# Substitutions in an antibody Fv against a Streptomyces galactose oxidase early set domain-containing protein

The target was a galactose oxidase early set domain-containing protein from an unclassified Streptomyces.

Target sequence: MSGVPRAAQRYASTFQVATTTPGRVSKAVLVAPITSTHSVDTSQRRLELPIASRSGNNLVLRTPQSAKDAPPGFYMVFLLDDKGVPSTAQWVQLSPGA

Starting Fv, numbered sequentially along each chain: VH: QVQLQQSRAELARPGASVKMSCKASGYTFTDGLIQWVKQRPGQALEWIGYIDPKDGDTKNNQKFKDKATLTADKSSSTAYMQLSSLTSDDSAVYYCARMYLSDVYWGQGTTLTVSS VL: DIVLTQSPAILSVTPGDSVSLSCRASQSVFVELHWYQQRSHESPRLLITYAINLASGIPSRFSGNGSGTDFTLNINSVETEDFGMYFCQQLDDSPFTFGGGTKLEIK

Folding the sequences together gives this model.
Amino acid sequence: MSGVPRAAQRYASTFQVATTTPGRVSKAVLVAPITSTHSVDTSQRRLELPIASRSGNNLVLRTPQSAKDAPPGFYMVFLLDDKGVPSTAQWVQLSPGA
Amino acid sequence: QVQLQQSRAELARPGASVKMSCKASGYTFTDGLIQWVKQRPGQALEWIGYIDPKDGDTKNNQKFKDKATLTADKSSSTAYMQLSSLTSDDSAVYYCARMYLSDVYWGQGTTLTVSS
Amino acid sequence: DIVLTQSPAILSVTPGDSVSLSCRASQSVFVELHWYQQRSHESPRLLITYAINLASGIPSRFSGNGSGTDFTLNINSVETEDFGMYFCQQLDDSPFTFGGGTKLEIK
């Protein structure tokens, strides 16, 4: 997986990632890394992102609807195959925007 | 750049207490958690707990609940671990390590020897 | 507590060999598993984060794979500086336990 945008991503939106085998990706998951006790103690350290589309070497992933689902900050995005085997993670930043 | 400088080796008698320090530099001290880890000679690592320097919140391994007390001082960017009621089983190297995002950076360790 | 079982306990190899070290969790930790190297008389050194991500400054001969309960650290073409202890740590649920370690030693 590559090509995750460096700019902060907004809620209720989409972003594109590159993968050589987009048809083999069954899930995309955000994982909250350790930044504070909040990041360790939350029961929602993991959040599945819907895959909006697959084409060529690209996936379009949907961001969470609001900060209530995932607080602003840095996350790792993992792409899982149908056996649950994860890709190398890429960083993404969620921001409420302007 | 990230550095965790731990205090010097300690020699203590059974029943005493010691307080070790872990001075942070090269990063914002309140970004991330400081974990503490015990290692007896030739043995595996044991997780003691962590402290969040932002608010002093801690989580301790129940095994160390009455043994180890974790504190932090934001003004000096220093985390502390106090070990109480020392026995020979407390003789070990103790590490502090910063956990932040995908990084874990380790201090050099403090050796504690408890002998009569 | 989540128990991490590392195997083998001791792995004796000649430089240039390729090896795999196992870490098994007593319950799923998803990808919340780190690998560390500890050379004799040194602090642990982060090798692999979140099961598969190579840490900064770590040679590409190291790699990790797995998720859930079964994890592997691979070292392709072992070099003399690679001898020492290897530990896994899970960060899924407190206490953030370590495995018992694998000693990589020269044959």
């Amino acid at each position: 997986m590559s090509g995750v945008p460096r700019a902060a991503q907004r809620y209720a939106s989409t972003f594109q990632v590159a993968t050589t085998t987009p048809g083999r990706v069954s899930k995309a998951v955000l994982v909250a890394p350790i930044t504070s006790t909040h990041s360790v103690d939350t029961s929602q350290r993991r959040l599945e992102l819907p895959i909006a589309s697959r084409s060529g070497n690209n996936l379009v992933l949907r961001t969470p609807q609001s900060a209530k689902d995932a607080p602003p900050g840095f996350y790792m995005v993992f792409l899982l195959d149908d056996k649950g085997v994860p890709s190398t993670a890429q960083w993404v930043q969620l921001s409420p925007g302007a | 750049q990230v550095q965790l400088q731990q205090s010097r080796a300690e020699l203590a008698r059974p029943g005493a207490s010691v307080k070790m320090s872990c001075k942070a530099s090269g990063y914002t001290f309140t970004d991330g958690l400081i974990q503490w880890v015990k290692q007896r000679p030739g043995q595996a690592l044991e997780w003691i707990g962590y402290i969040d320097p932002k608010d002093g919140d801690t989580k301790n391994n129940q095994k160390f609940k009455d043994k180890a007390t974790l504190t932090a001082d934001k003004s000096s960017s220093t985390a502390y671990m106090q070990l109480s009621s020392l026995t020979s089983d407390d003789s070990a190297v103790y590490y502090c390590a910063r956990m932040y995002l995908s990084d874990v950076y380790w201090g050099q360790g403090t050796t504690l020897t408890v002998s009569s | 507590d989540i128990v991490l079982t590392q195997s083998p306990a001791i792995l004796s190899v000649t430089p240039g060999d390729s090896v795999s070290l196992s870490c098994r969790a007593s319950q799923s930790v998803f990808v919340e598993l780190h690998w560390y190297q500890q050379r004799s008389h040194e602090s642990p050194r982060l090798l692999i984060t979140y099961a598969i991500n190579l840490a900064s400054g770590i040679p590409s001969r190291f790699s990790g794979n797995g998720s859930g309960t079964d994890f592997t650290l691979n070292i392709n073409s072992v070099e003399t500086e690679d001898f020492g202890m290897y530990f896994c740590q899970q960060l899924d649920d407190s206490p953030f336990t370590f495995g018992g370690g694998t000693k990589l030693e020269i044959k």

All structures and effects reported here were computed rather than measured.

## Heavy D31G

Heavy D31G was predicted to be affinity-reducing. Neither aspartate nor glycine at this CDR-H1 position made a stable contact with the target, so the contacts did not explain the loss. The starting design remained the parent.

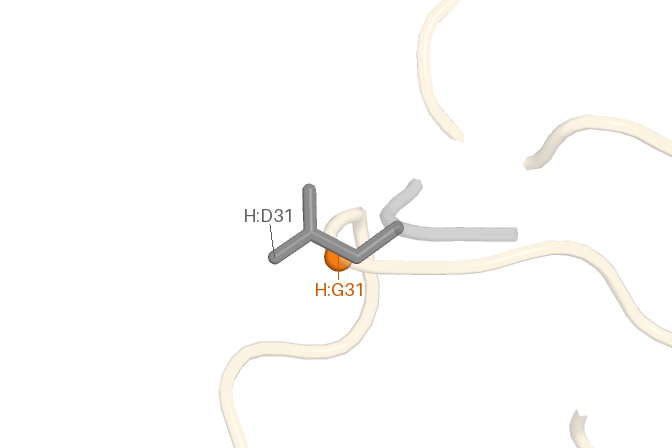
Heavy D31G, with the old side chain gray and the new orange; target residues, blue in close-ups, are too distant to appear. Dashes in these pictures mark polar contacts in a single prediction; the discussion ignores those that don't recur across predictions.

## Light N53I

In the light N53I variant, the modelled interaction was greatly strengthened. In CDR-L2, asparagine had hydrogen-bonded to the backbone of target Ala89, whereas isoleucine lay against target Met1, Phe78 and Ala89. Light Tyr50 also gained a hydrogen bond to the target's Ile34 backbone. Covering this nonpolar patch was probably worth more than the original polar bond. This variant became the parent.

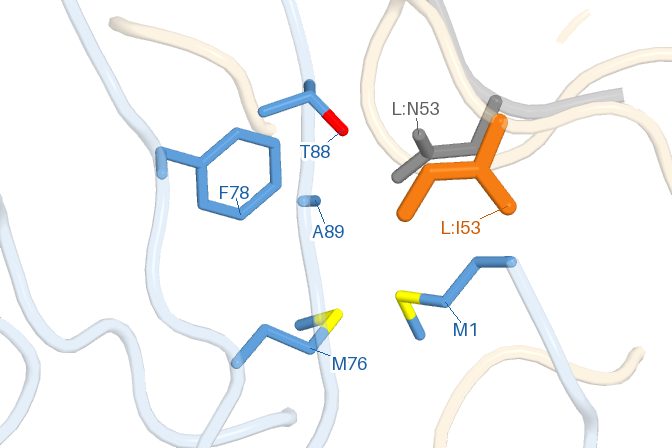
Light N53I near target Met1, Phe78 and Ala89.

## Light V31L, D92Y and F96L

This variant was predicted to perform worse than the parent. Light Leu31 retained contact with target Phe78 and Pro86, and light Leu96 with target Ile34. In CDR-L3, Tyr92 merely rested against target Arg46, where aspartate had formed a salt bridge and also a backbone hydrogen bond to target Arg45. The missing charge was a plausible, though not isolated, cause. The parent was retained.

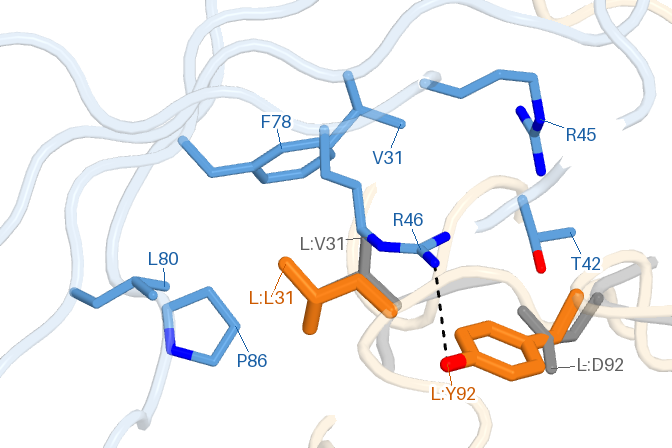
Light V31L and D92Y near target Arg45, Arg46, Phe78 and Pro86.

## Light F30E

Light F30E, placed in the parent, sharply lowered predicted binding. The CDR-L1 phenylalanine had packed against target Val29, Val31, Arg46 and Leu80. Glutamate reached only Arg46, forming a salt bridge that apparently could not compensate for uncovering three aliphatic side chains. The substitution was discarded.

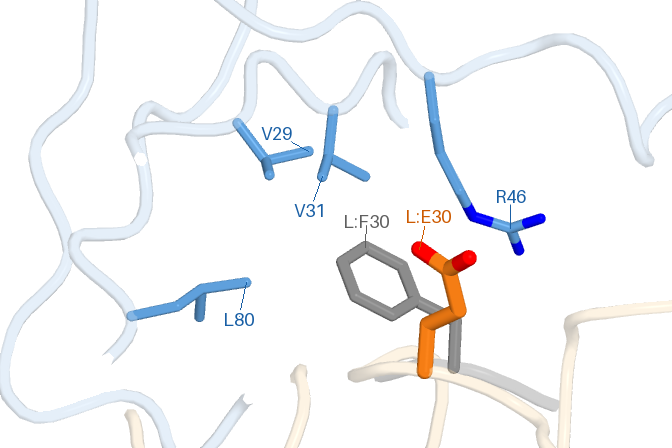
Light F30E near target Val29, Val31, Arg46 and Leu80.

## Heavy G32S, L33N and M99S

This variant showed a large loss in predicted affinity. In CDR-H1, Ser32 lacked glycine's marginal contact with target Thr35, and Asn33 traded leucine's packing against target Thr35 and His38 for a hydrogen bond to the target's Ser36 backbone. Ser99 in CDR-H3 packed against target Thr35, which methionine had only grazed. Replacing two hydrophobic side chains with smaller polar ones may have been costly, but the effects were inseparable. None was kept.

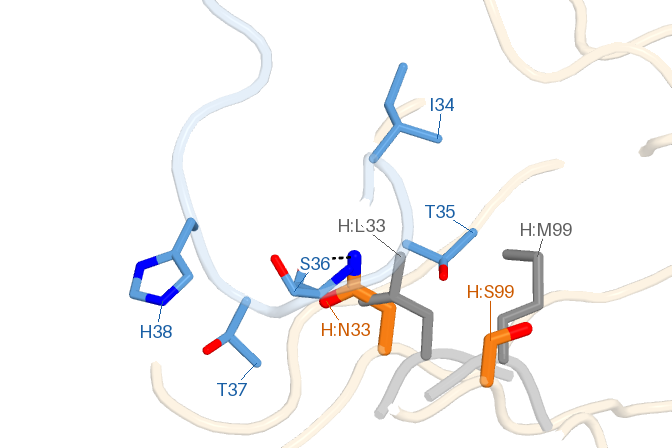
Heavy L33N and M99S beside target residues Ile34 to His38.

## Heavy M99S and L101T with light I53R

This combination was predicted to be strongly affinity-reducing. It yielded no reliable binding orientation, so new contacts could not be assigned. In the parent, heavy Leu101 in CDR-H3 had packed against target Phe74 and Trp91, light Ile53 had covered its nonpolar patch, and heavy Met99 had brushed target Thr35. Polar or charged replacements probably suited the two hydrophobic sites poorly. The parent stood.

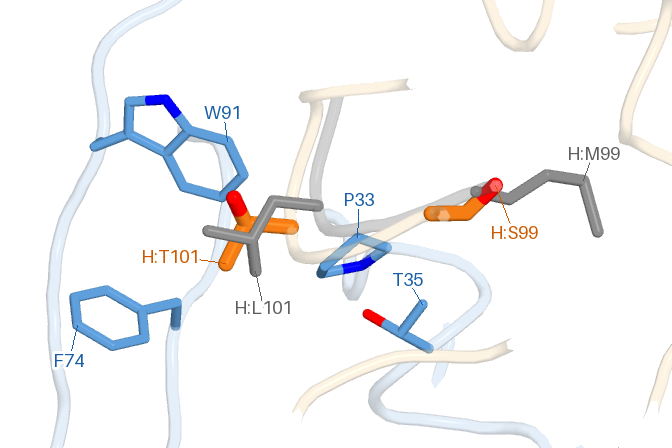
Heavy L101T and M99S near target Pro33, Thr35, Phe74 and Trp91.

## Heavy Y50N and D52Y with light V31R

In this variant, the predicted interaction was greatly weakened, and the complex could not be modelled with confidence. Heavy Tyr50 and Asp52 in CDR-H2 had both contacted target His38, the aspartate through a hydrogen bond. Light Val31 had rested on target Phe78 and Pro86, an unlikely setting for arginine. No single cause could be identified, and all three were dropped.

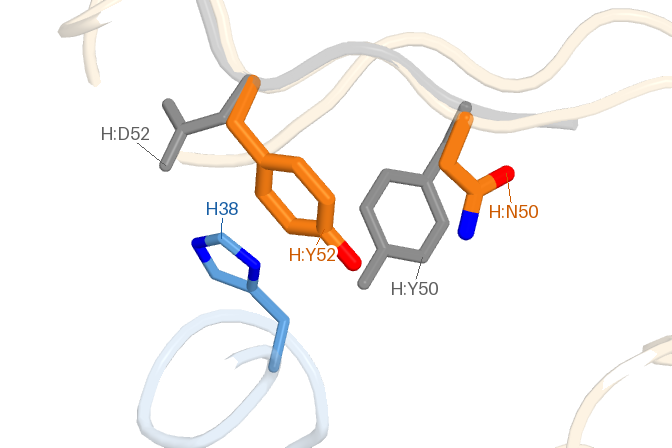
Heavy D52Y and Y50N near target His38, with the variant superimposed on the parent's pose.

## Heavy D55S and S102A with light D92E

Against the target, this variant was predicted to outperform the parent. Heavy position 55 stayed out of contact, and heavy Ala102 packed against target Trp91 as serine had. Light Glu92 preserved the aspartate's interactions and added a salt bridge to target Arg45, thus engaging both arginines. Its longer reach offered a plausible explanation, although it was not tested alone. All three substitutions were carried forward.

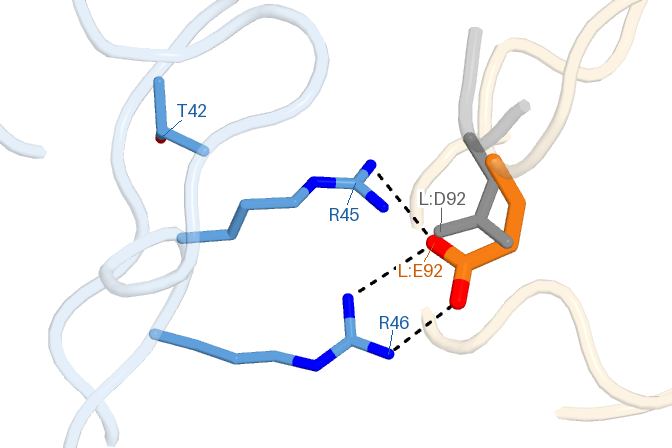
Light D92E near target Arg45 and Arg46.

## Heavy K54R with light I53M and S94T

Placed in the parent, these substitutions shifted predicted binding favorably. Neither heavy Arg54 nor light Thr94 made a persistent contact. Light Met53 kept target Ala89 and exchanged target Met1 for Met76 and Trp91, perhaps because a flexible, unbranched side chain reached further across the hydrophobic surface. Heavy Gly32 also gained a backbone hydrogen bond with target Thr35, and heavy Leu33 and Tyr50 met target Thr37. Credit could not be divided, and this variant became the parent.

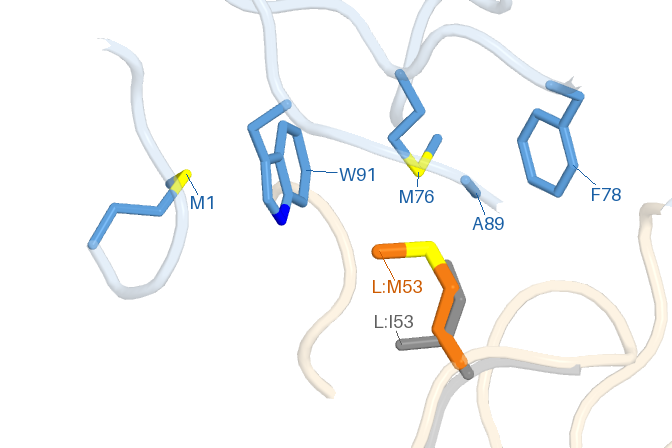
Light I53M near target Met1, Met76, Ala89 and Trp91.

## Heavy D52N and L101Q with light E92H

This variant showed a loss in predicted affinity. Heavy Asn52 bonded to the target's Ser36 backbone but lacked the aspartate's hydrogen bonds to target Thr37. Heavy Gln101 preserved leucine's contacts with target Pro33 and Ile34. Light His92 hydrogen-bonded to both target arginines but formed no salt bridge, suggesting again that negative charge mattered there. The parent was retained.

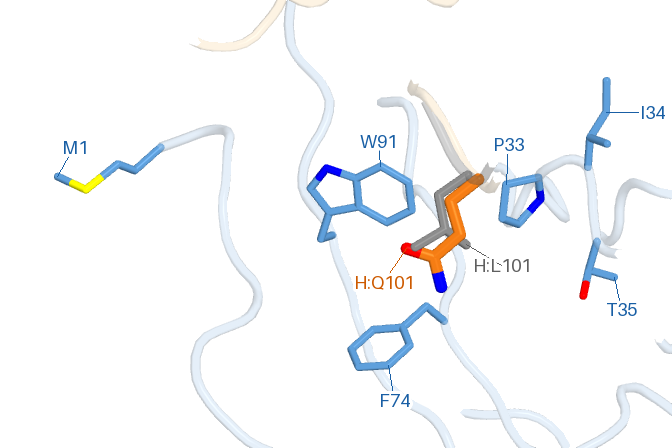
Heavy L101Q near target Pro33 and Ile34.

## Heavy L33F and R54E with light M53I

This combination was predicted to reduce affinity. Heavy Phe33 touched only target Thr35, whereas leucine had spanned Ile34, Ser36 and Thr37. Heavy Glu54, like arginine, made no lasting contact. Light Ile53 regained target Met1 but gave up Met76 and Trp91. The result was consistent with a preference for methionine, although the bulkier heavy Phe33 could equally have been responsible. None was adopted.

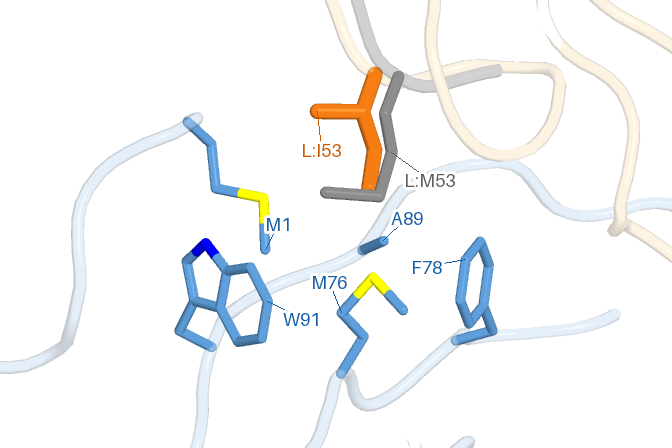
Light M53I near target Met1, Met76, Ala89 and Trp91.

## Light Y50K

In the light Y50K variant, the modelled interaction was weakened. Lysine in CDR-L2 still touched target Met76 and Phe78 but lost tyrosine's contact with Pro33, and the salt bridge between light Glu32 and target Arg45 disappeared. An aromatic ring probably fitted this nonpolar surface better than a flexible cation. Tyrosine was kept.

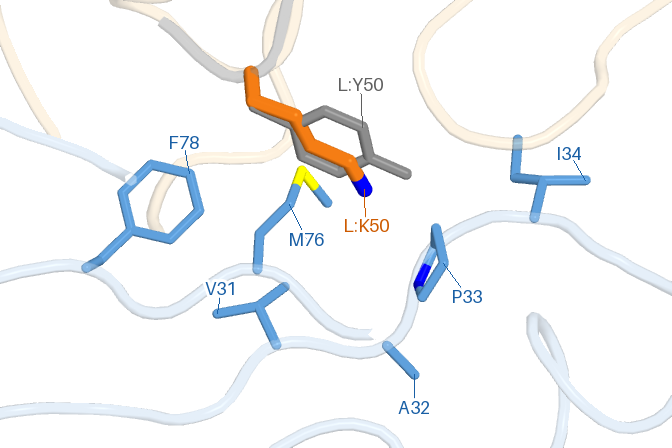
Light Y50K near target Pro33, Met76 and Phe78.

## Light I52Y

The light I52Y variant was predicted to perform worse than the parent. Isoleucine in CDR-L2 had packed against target Phe78, Pro86 and Thr88. Tyrosine lost Phe78 while gaining contact with target Ser87 and a hydrogen bond to the Pro86 backbone. Light Tyr50 also left target Phe78, and light Ser67 lost its bond to target Gly84, suggesting that the larger ring displaced its neighbors. Isoleucine was kept.

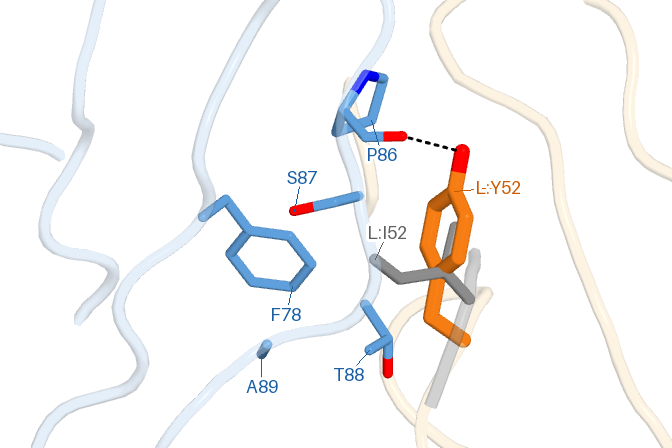
Light I52Y near target Phe78, Pro86, Ser87 and Thr88.

## Light V29E

Light V29E shifted predicted binding sharply for the worse. Both side chains at this CDR-L1 position only grazed target Arg46, and glutamate formed no salt bridge. Direct contacts therefore did not explain the loss; valine may have supported the loop's shape. The substitution was discarded.

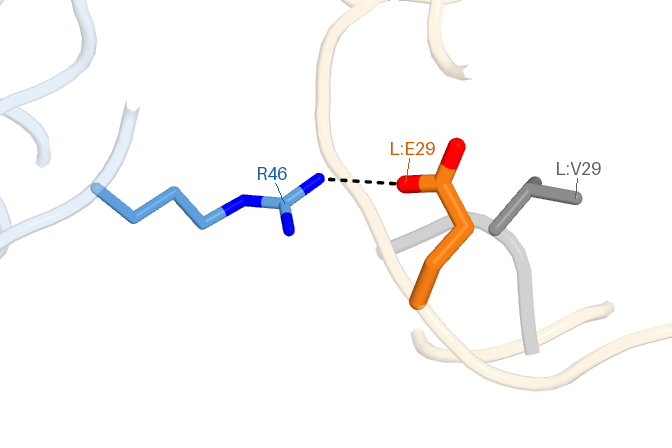
Light V29E near target Arg46.

## Heavy Y50L, D52N and L101I

This variant showed a decline in predicted affinity. Heavy Leu50 kept target Val40 but lost Thr37, and heavy Asn52 replaced the aspartate's bonds to target Thr37 with one to the His38 backbone. Heavy Ile101 added packing against target Phe74 and Trp91, while its backbone bond moved from target Ile34 to Thr35. Releasing Thr37 may have outweighed the new packing. The parent was retained.

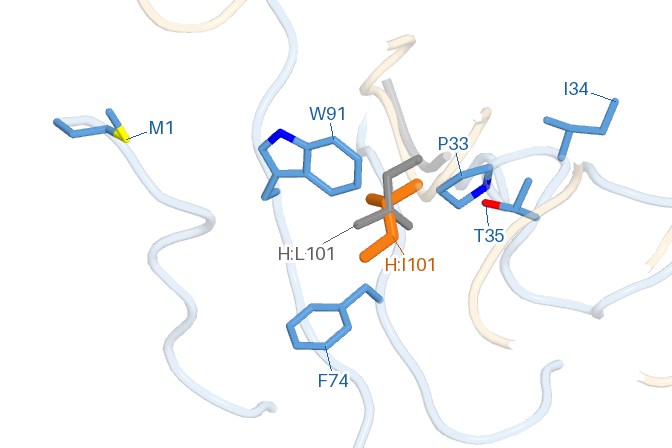
Heavy L101I near target Pro33, Thr35, Phe74 and Trp91.

## The resulting design and the target's preferences

The best design carried heavy K54R, D55S and S102A with light N53M, D92E and S94T. It was predicted to bind far better than the starting Fv, through a confidently modelled interface.

Final sequence: VH: QVQLQQSRAELARPGASVKMSCKASGYTFTDGLIQWVKQRPGQALEWIGYIDPRSGDTKNNQKFKDKATLTADKSSSTAYMQLSSLTSDDSAVYYCARMYLADVYWGQGTTLTVSS VL: DIVLTQSPAILSVTPGDSVSLSCRASQSVFVELHWYQQRSHESPRLLITYAIMLASGIPSRFSGNGSGTDFTLNINSVETEDFGMYFCQQLEDTPFTFGGGTKLEIK

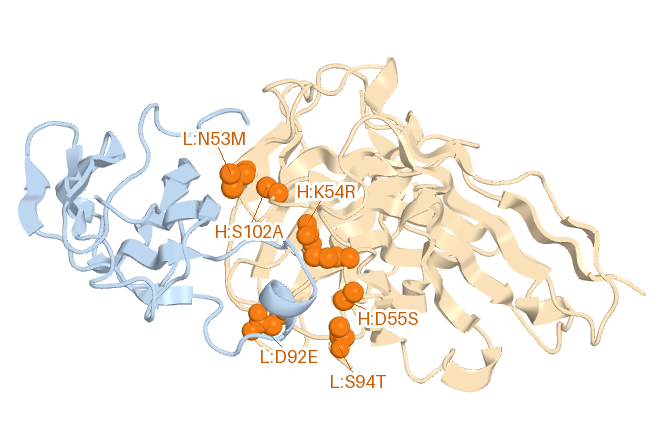
The final complex, with the target pale blue, the binder pale orange and side chains differing from the start as orange spheres.

The predictions favored hydrophobic coverage of the target's strands. Light Phe30 covered target Val29 and Leu80, while light Val31, Tyr50, Ile52 and Met53 covered the surface formed by target Met76, Phe78, Ala89 and Trp91. Single substitutions supported aromatic residues at light 30 and 50, a compact aliphatic one at light 52 and a nonpolar one at light 53.

Combined substitutions suggested, less firmly, that target Arg45 and Arg46 were best met by an acid at light 92, preferably glutamate, alongside light Glu32. The target loop from Pro33 to Thr37 appeared to favor leucine at heavy 33 and 101, tyrosine at heavy 50 and a hydrogen-bonding aspartate at heavy 52.

The predictions disfavored charge on the nonpolar patches, even when it created a salt bridge, and extra bulk at light 52. They also argued against treating residues with little or no target contact, such as light Val29 and heavy Asp31, as freely replaceable.